Student: The target is small ribosomal subunit protein uS11, with this sequence: MSDVIVHVYASFNNTLITVTDVKGNTLSWATAGGCGFRGSRKSTPFAGQVAAGKAIQKARELYGAESAEVRIYGPGPGRDASVRAVRDVVQITAIFDVTGIPFNGCRAPKQRRV

The starting design is a 74-residue minibinder: SPEEAMLERMREHVERQIERHRRRGRDLRPFVELMEETKGDPDELRSVLRMFEEHLAPRDPNVRAFFEDLRAEQ

The predicted pose of the binder on its target:
């Protein structure tokens, strides 16, 4: 399959990268821990880069991935590094960053009617 | 140690469920790979299992079914 989705999940203890088809079936995955990073190094930009590269390269080699949509879940410092690692292997068609944006402080959405 | 014993039981539990699902013709390759990659690192097994349940099960029915069966055996 030529089109895949890359999911970048960052947590305090580990980073999980998954590559799925458009239906959500998991094709490949990697973690920072599985790449040999331990402790606080699991949350570094480089750890995320290595995990992302491993996962997408496996998807390309095993499933023929050619292009990817990237979805980022978490405010990790390795966001850009993970995207670059994916870009070096396949064509990125879209990036969706669902990571929380720093607040201006308290605000509430205004809804007049629906 | 008690922690090592609990993690060994967790590994045995996961392996049993992989075998049961394989007999049913289900492709659980992510879990087979997980068991191979975490042979020397039981804390990584626990960490990745939690991430699989949180992030993969909502989107992947085979993963969801695996966790439903794993939990039911407890």
């Amino acid at each position: 399959m030529s089109d895949v989705i890359v999911h970048v999940y960052a947590s305090f203890n580990n980073t999980l990268i998954t590559v799925t088809d458009v239906k959500g079936n998991t094709l490949s995955w990697a973690t920072a821990g599985g790449c040999g990073f331990r402790g606080s190094r699991k949350s570094t930009p480089f750890a995320g880069q290595v995990a992302a590269g491993k996962a997408i390269q496996k998807a390309r080699e095993l499933y023929g991935a050619e292009s990817a949509e990237v979805r980022i879940y978490g405010p990790g410092p390795g966001r850009d590094a993970s995207v670059r690692a994916v870009r070096d292997v396949v064509q990125i068609t879209a990036i969706f960053d669902v990571t929380g944006i720093p607040f201006n402080g308290c605000r509430a959405p205004k809804q007049r009617r629906v | 140690s008690p922690e090592e014993a609990m993690l060994e039981r967790m590994r045995e539990h996961v392996e049993r469920q992989i075998e049961r699902h394989r007999r049913r013709g289900r492709d659980l390759r992510p879990f087979v790979e997980l068991m191979e990659e975490t042979k020397g690192d039981p804390d990584e097994l626990r960490s990745v299992l939690r991430m699989f349940e949180e992030h993969l099960a909502p989107r992947d029915p085979n993963v969801r079914a695996f966790f439903e069966d794993l939990r039911a055996e407890q």

How does it sit on the target?

Tutor: All the structures and binding outcomes here are computational estimates, and none has been measured. The binder's second and third helices face the target. Its Leu34 and Phe52 rest against target Trp29, while Met51, His55 and Leu56 cover nearby strands. Binder Glu33, Glu37 and Glu44 pair with target Lys58, Lys54 and Lys42, and a loop adds hydrogen bonds through Arg59 and Asp60.

Student: Binder Pro30 touches target Thr26, Glu44 bonds to target Asn14, Thr31 and Lys42, and Val48 meets target Thr31. Is the P30Y, E44A, V48T variant a weaker or stronger partner?

Tutor: Far weaker, by prediction. No reliable binding arrangement emerges. Alanine cannot make glutamate's polar bonds, which may contribute, but the three changes aren't separated.

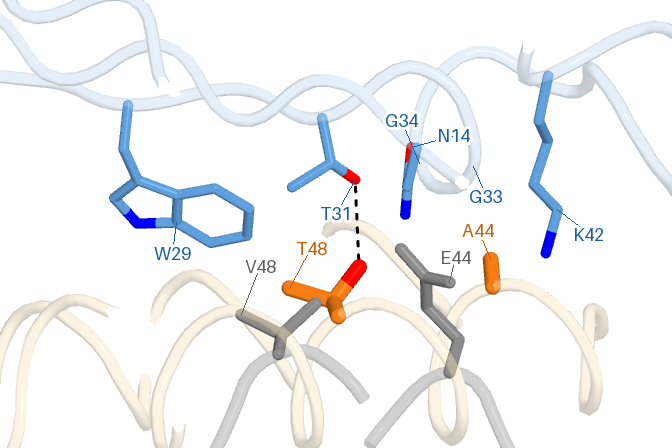
E44A and V48T near target Asn14, Thr31 and Lys42, with old side chains gray, new ones orange and target residues blue. Dashes in these pictures mark polar contacts in a single prediction; only those that persist from model to model count as bonds in the text.

Student: Binder Phe31 and Met35 have no steady target contact, Ser47 grazes target Asn14, and Val48 meets target Thr31. Is binding worse or better with F31L, M35L, S47E and V48T?

Tutor: Better, as modelled, so this becomes the baseline. Glu47 hydrogen-bonds to target Asn14 and forms a salt bridge with target Lys42, while Thr48 lies against target Trp29. Glutamate's reach and charge plausibly help, though any of the four could contribute.

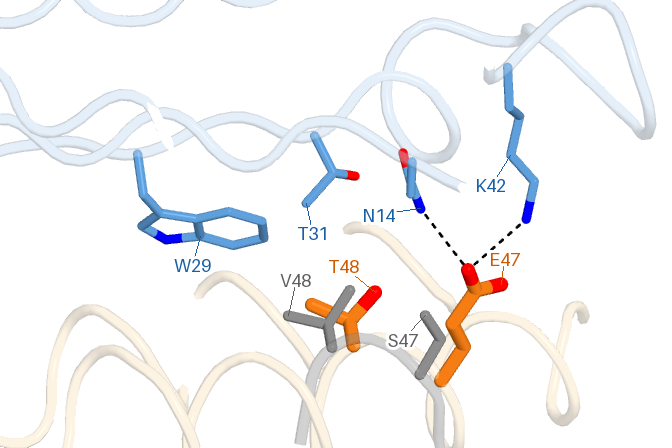
V48T and S47E beside target Asn14, Trp29, Thr31 and Lys42.

Student: Besides Glu47's new bonds, binder Phe52 contacts target Trp29, and Arg59 contacts target His7 and Tyr9. Is binding lost with E47D, F52D and R59L?

Tutor: Yes, predicted binding falls sharply, and the binder can't be placed with confidence. Putting a charge where a ring met tryptophan is one likely cost.

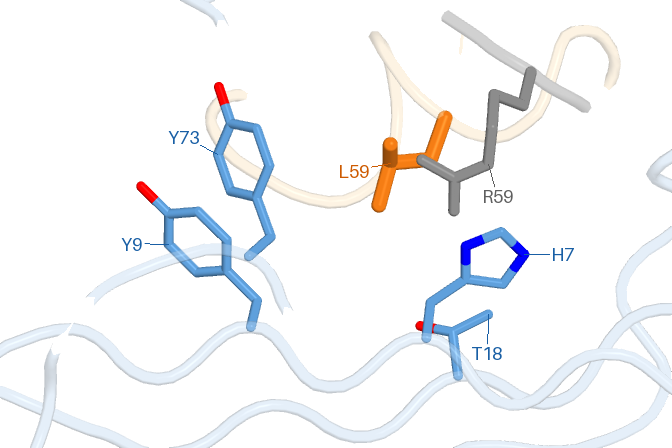
R59L near target His7, Tyr9 and Tyr73.

Student: Binder Leu34, Glu37 and Thr48 touch target Trp29, Glu37 also pairs with target Lys54, and His55 meets target Tyr9 and Leu16. True or false: L34F, E37W, T48Q and H55M would favor binding over the baseline.

Tutor: False; they are expected to disfavor it heavily. There is no dependable complex to inspect, but three larger side chains might crowd target Trp29.

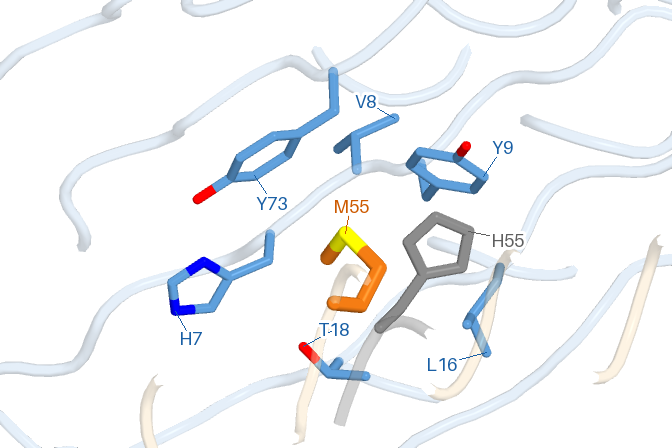
H55M near target His7, Tyr9 and Leu16.

Student: Binder Lys39 sits in a loop with no regular partner on the target. Predict the outcome of K39E on complex formation.

Tutor: It is predicted to be about unaffected, so the baseline stays. Glu39 finds no partner either, and binder Asp41 loses a salt bridge to target Arg38 at no evident cost.

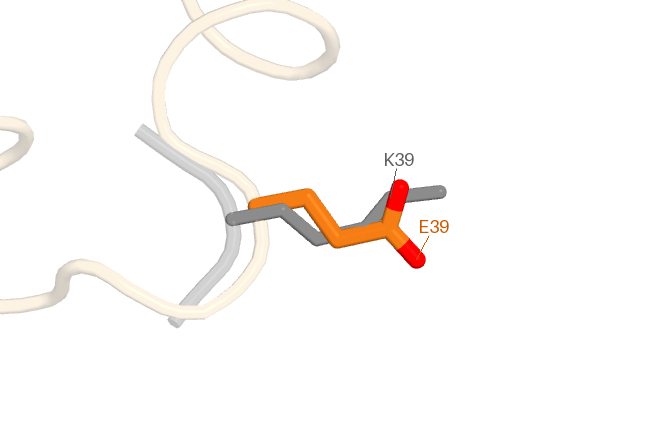
K39E, with no target residue close enough to draw.

Student: Binder Glu44 now contacts target Gly33, Gly34 and Arg38, and Asp60 hydrogen-bonds to target Thr26. Would E44D and D60T make the binder better?

Tutor: Probably not; the prediction is far worse. Asp44 only brushes those glycines, and Thr60 only brushes target Gly24. Aspartate may be too short at 44, and threonine lacks the carboxylate that accepted hydrogen bonds at 60.

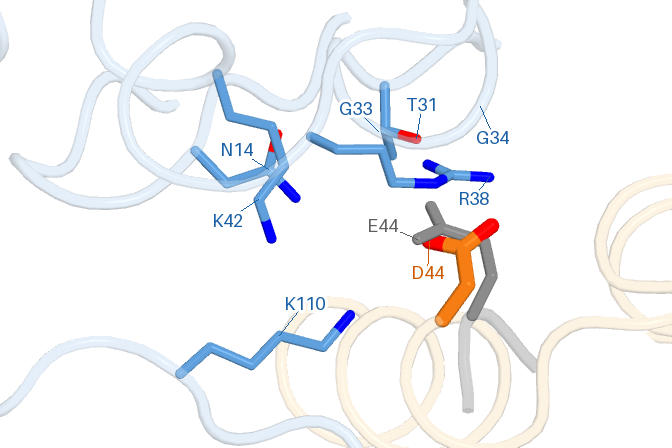
E44D near target Gly33, Gly34, Arg38 and Lys42.

Student: Binder Pro30 touches target Thr26, and Glu47 bonds to target Asn14 and Lys42. Is the P30L, E47D variant a weaker or stronger partner?

Tutor: Apparently neither in the model, and it isn't kept. Leu30 still meets target Thr26, while the shorter Asp47 scarcely reaches target Lys42. Glu47's bonds seem dispensable here, unless leucine compensates.

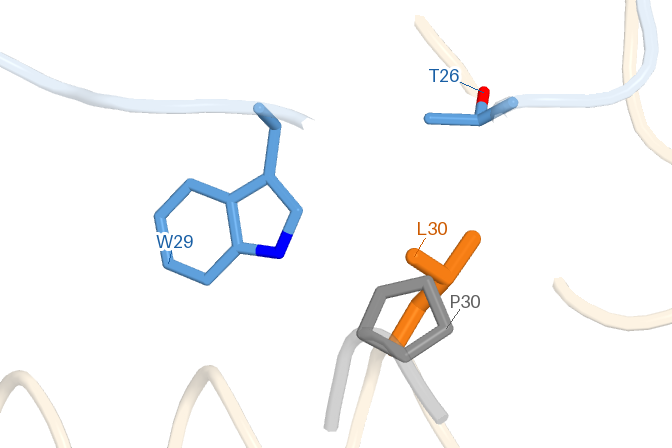
P30L beside target Thr26 and Trp29.

Student: Binder Arg29 hydrogen-bonds to target Thr26, Leu27 and Tyr63, while Asp41 and Glu44 pair with target Arg38. Is binding worse or better with R29F, D41Y and E44L?

Tutor: Much worse, as computed, with no trustworthy placement. Removing two acids beside a basic target loop, along with arginine's hydrogen bonds, probably sacrifices too much polar pairing.

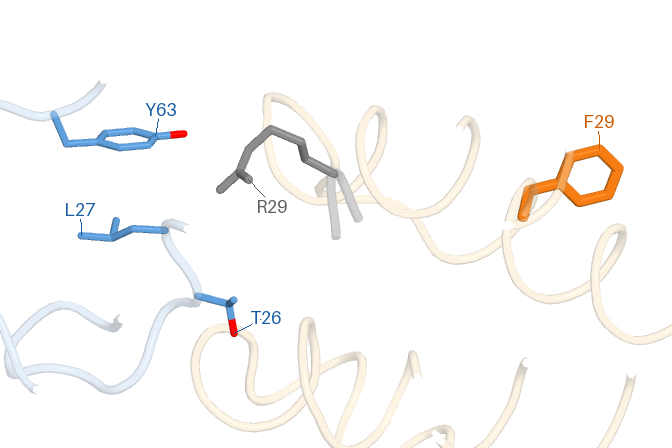
R29F laid onto the earlier design's pose, near target Thr26, Leu27 and Tyr63.

Student: Binder Arg59 lies against target His7 and hydrogen-bonds to target Tyr9. Is binding lost with R59H?

Tutor: No, predicted binding is preserved, though the baseline keeps arginine. His59 only skims those residues and the target loop from Lys23 to Asn25, suggesting arginine's particular contacts aren't essential.

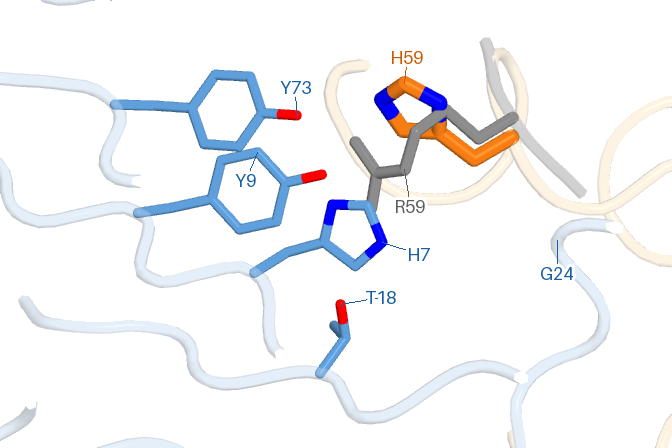
R59H near target His7, Tyr9 and Gly24.

Student: Binder Phe52 rests on target Trp29. True or false: relative to the baseline, F52M would favor binding.

Tutor: False; it is predicted to disfavor binding greatly. Met52 holds no steady target contact. This change stands alone, and it suggests a flexible chain can't replace the broad, rigid ring against tryptophan.

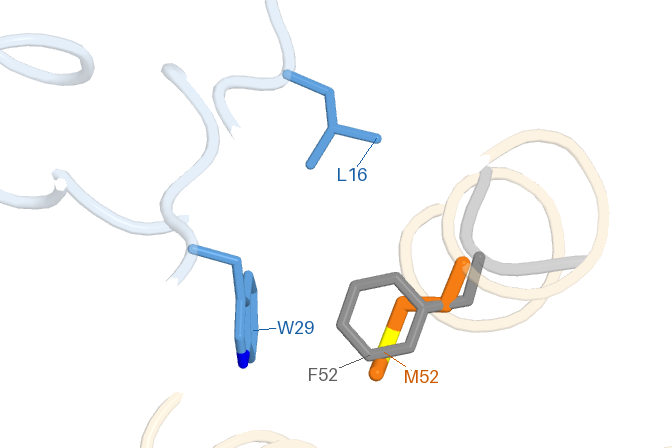
F52M beside target Leu16 and Trp29.

Student: Binder Leu45, in the third helix, makes no lasting target contact. What do you predict for complex formation with L45F?

Tutor: It is predicted to be favored, giving a new baseline. Phe45 doesn't engage the target either, so contacts don't explain the gain. Better packing within the binder is one possibility.

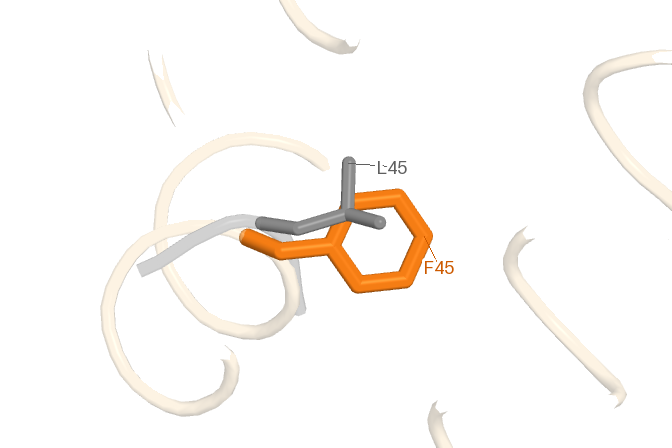
L45F, with no target residue within drawing range.

Student: Binder Leu34 and Phe52 both touch target Trp29. Would L34F and F52I make the binder better?

Tutor: Probably not; it looks far worse in the model. Both replacements still touch that tryptophan, but binder Glu33 stops packing against it, and Glu44 loses a hydrogen bond to target Thr31. A ring at 34 apparently can't substitute for one at 52.

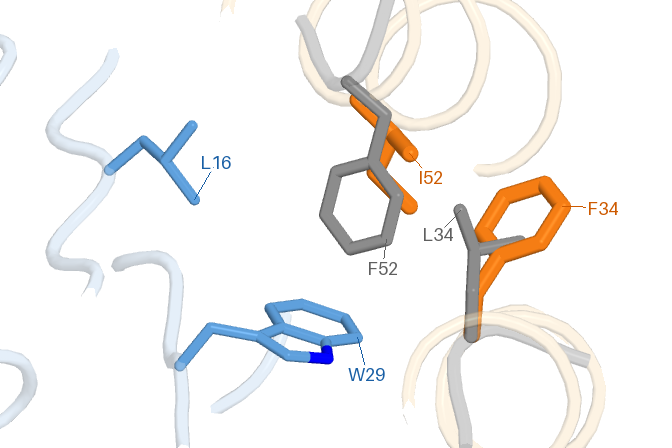
F52I and L34F beside target Leu16 and Trp29.

Student: Binder Asp27, in a loop, and Pro61, in the fourth helix, lack steady target contacts. Is the D27S, P61A variant a weaker or stronger partner?

Tutor: Stronger, by prediction, and both are carried forward. Neither new residue engages the target, but binder Leu56, Arg59 and Asp60 gain contacts with target Thr26, His7 and Asn25, while Leu34 leaves target Trp29. Removing proline may let the adjoining loop settle, though the changes aren't separated.

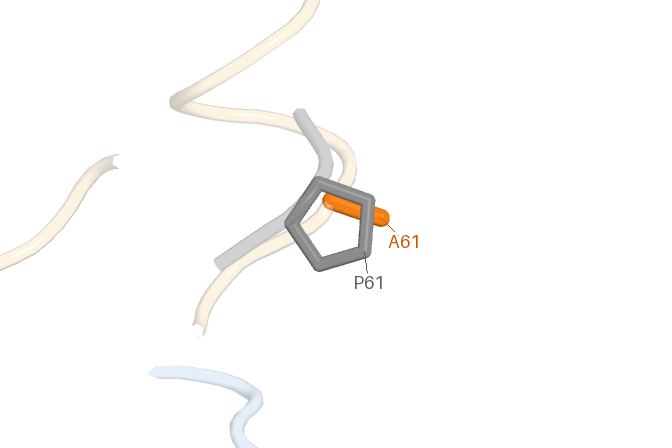
P61A, with no target residue near enough to show.

Student: Binder Glu44 bonds to target Thr31, Gly34 and Lys42, Thr48 meets target Trp29, and Leu28 and Arg50 have no steady target partners. Is binding worse or better with L28V, E44R, T48V and R50E?

Tutor: Worse, as modelled. Val48 keeps the tryptophan contact, and Val28 and Glu50 stay unengaged. Arg44 merely grazes the target, and binder Asp41 loses its bridge to target Arg38. A positive charge probably suits this basic patch poorly.

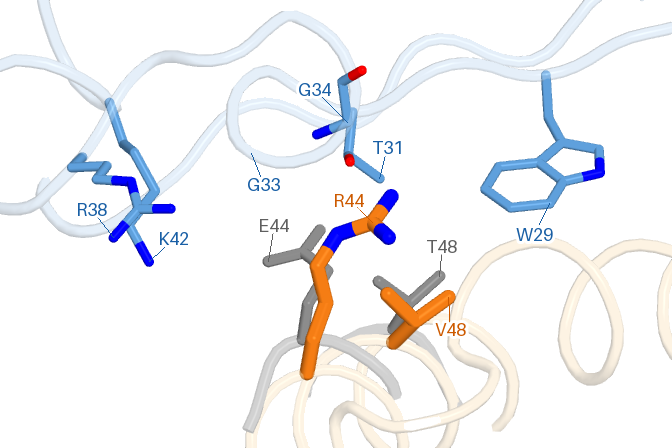
E44R and T48V near target Trp29, Thr31, Arg38 and Lys42.

Student: Binder Asp43, in the third helix, has no consistent target contact. Is binding lost with D43E?

Tutor: No, it's expected to hold about level, and the baseline stands. Glu43 keeps the charge and also stays unengaged, which may be why.

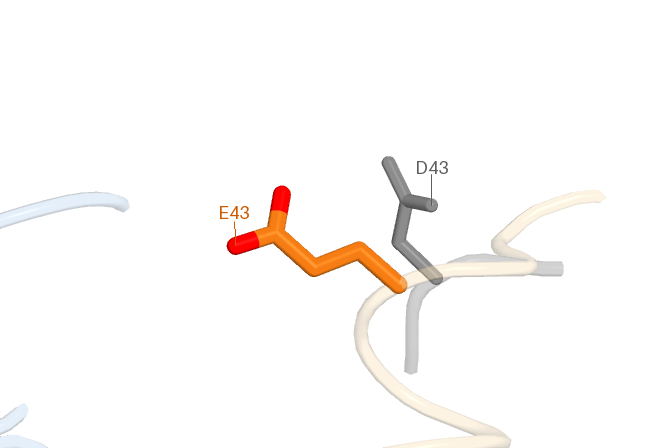
D43E, with no target residue close enough to appear.

Student: Binder His13 and Gln17, in the first helix, and Leu28, in a loop, lack lasting target contacts. True or false: H13L, Q17T and L28V would favor binding.

Tutor: True, by prediction, and this becomes the baseline. The new residues make no steady target contact either, so the interface offers no clear explanation.

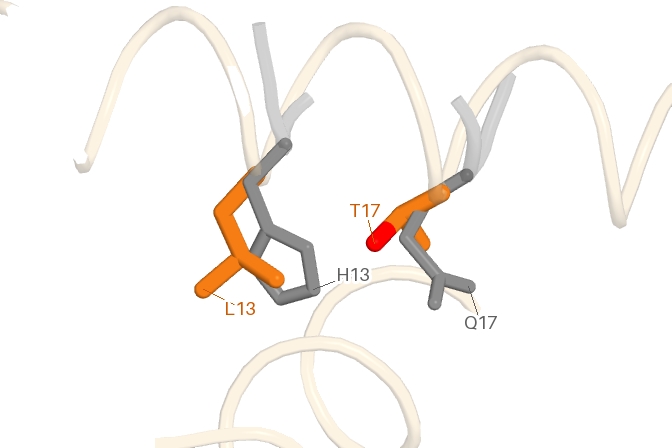
H13L and Q17T, with no target residue in drawing range.

Student: Binder Phe52 lies on target Trp29, and Pro58 grazes target Phe103. Predict the outcome of F52L and P58Q on complex formation.

Tutor: It is predicted to be disfavored. Leu52 and Gln58 keep the same partners, but leucine offers no flat aromatic face, a likely cost given the other replacements at 52.

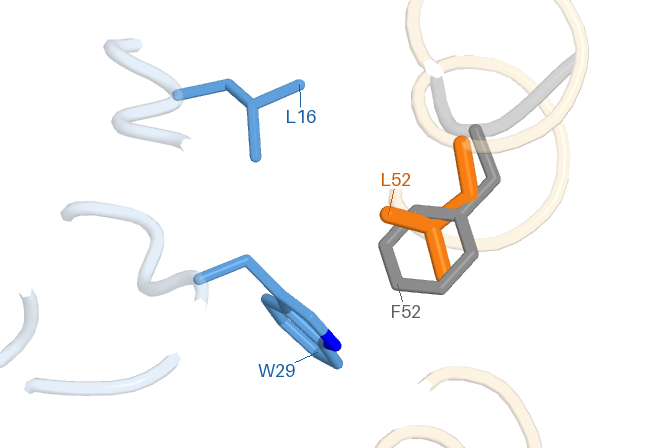
F52L beside target Leu16 and Trp29.

Student: Binder Glu47 bonds to target Asn14 and Lys42, Thr48 touches target Trp29, and Asp60 meets target Asn25 and Thr26. Would E47I, T48V and D60Q make the binder better?

Tutor: Probably not; computed binding is far worse, and no convincing complex forms. Losing two hydrogen-bonding carboxylates could be responsible, though their shares are unknown.

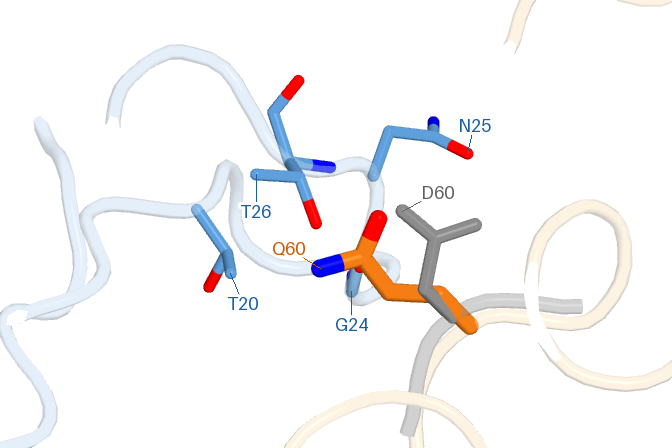
D60Q laid onto the earlier design's pose, near target Gly24, Asn25 and Thr26.

Student: Binder Glu44 contacts target Thr31, Gly33 and Lys42, and Arg59 now meets target Tyr73 and Phe103. Is the E44P, R59E variant a weaker or stronger partner?

Tutor: Weaker, the prediction suggests. Pro44 retains only target Gly33, and Glu59 shifts to target His7. The missing acid at 44 fits earlier losses, but the charge reversal at 59 may matter too.

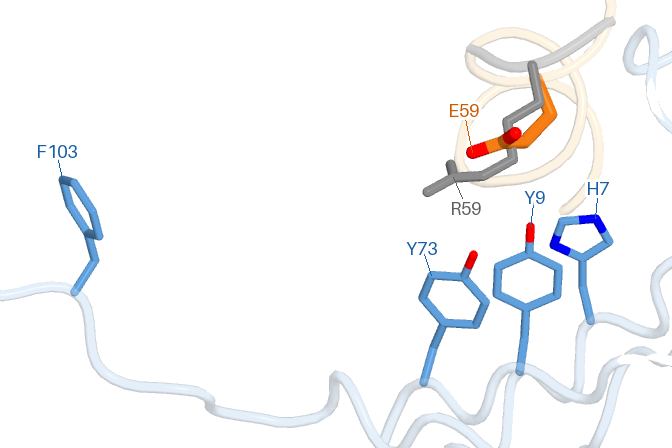
R59E near target His7, Tyr73 and Phe103.

Student: Which design comes out best overall?

Tutor: The one carrying H13L, Q17T, D27S, L28V, F31L, M35L, L45F, S47E, V48T and P61A. Its interface is confidently modelled, and it is predicted to bind far better than the start: SPEEAMLERMRELVERTIERHRRRGRSVRPLVELLEETKGDPDEFRETLRMFEEHLAPRDANVRAFFEDLRAEQ

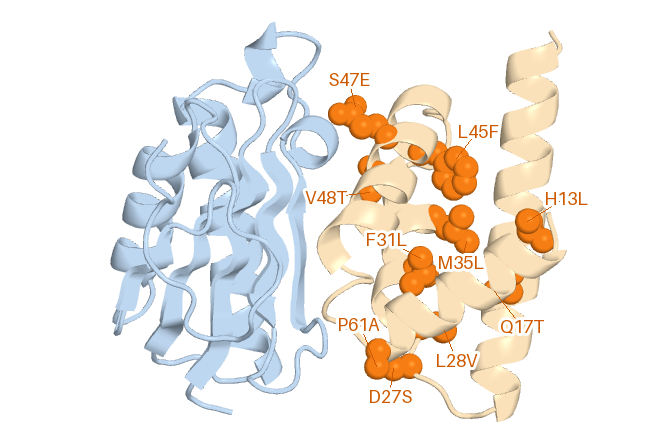
The final complex, with the target pale blue, the binder pale orange and side chains that differ from the start as orange spheres.

Student: So what does this target want from a binder?

Tutor: The predictions favor an aromatic ring at binder position 52 against target Trp29, flanked by compact Thr48 and by Glu33 and Glu37, which also pair with target lysines. Binder Met51, His55 and Leu56 cover the neighboring strands, though none is tested alone.

They also favor acids facing target Arg38 and Lys42, especially glutamate at binder position 44, and aspartate at 60 to hydrogen-bond with target Thr26. That evidence comes from combined changes. Binder position 59 tolerates histidine, and changes away from the interface can improve predicted binding. The predictions argue against replacing the ring at 52, shortening or removing the acid at 44, or giving up the carboxylate at 60.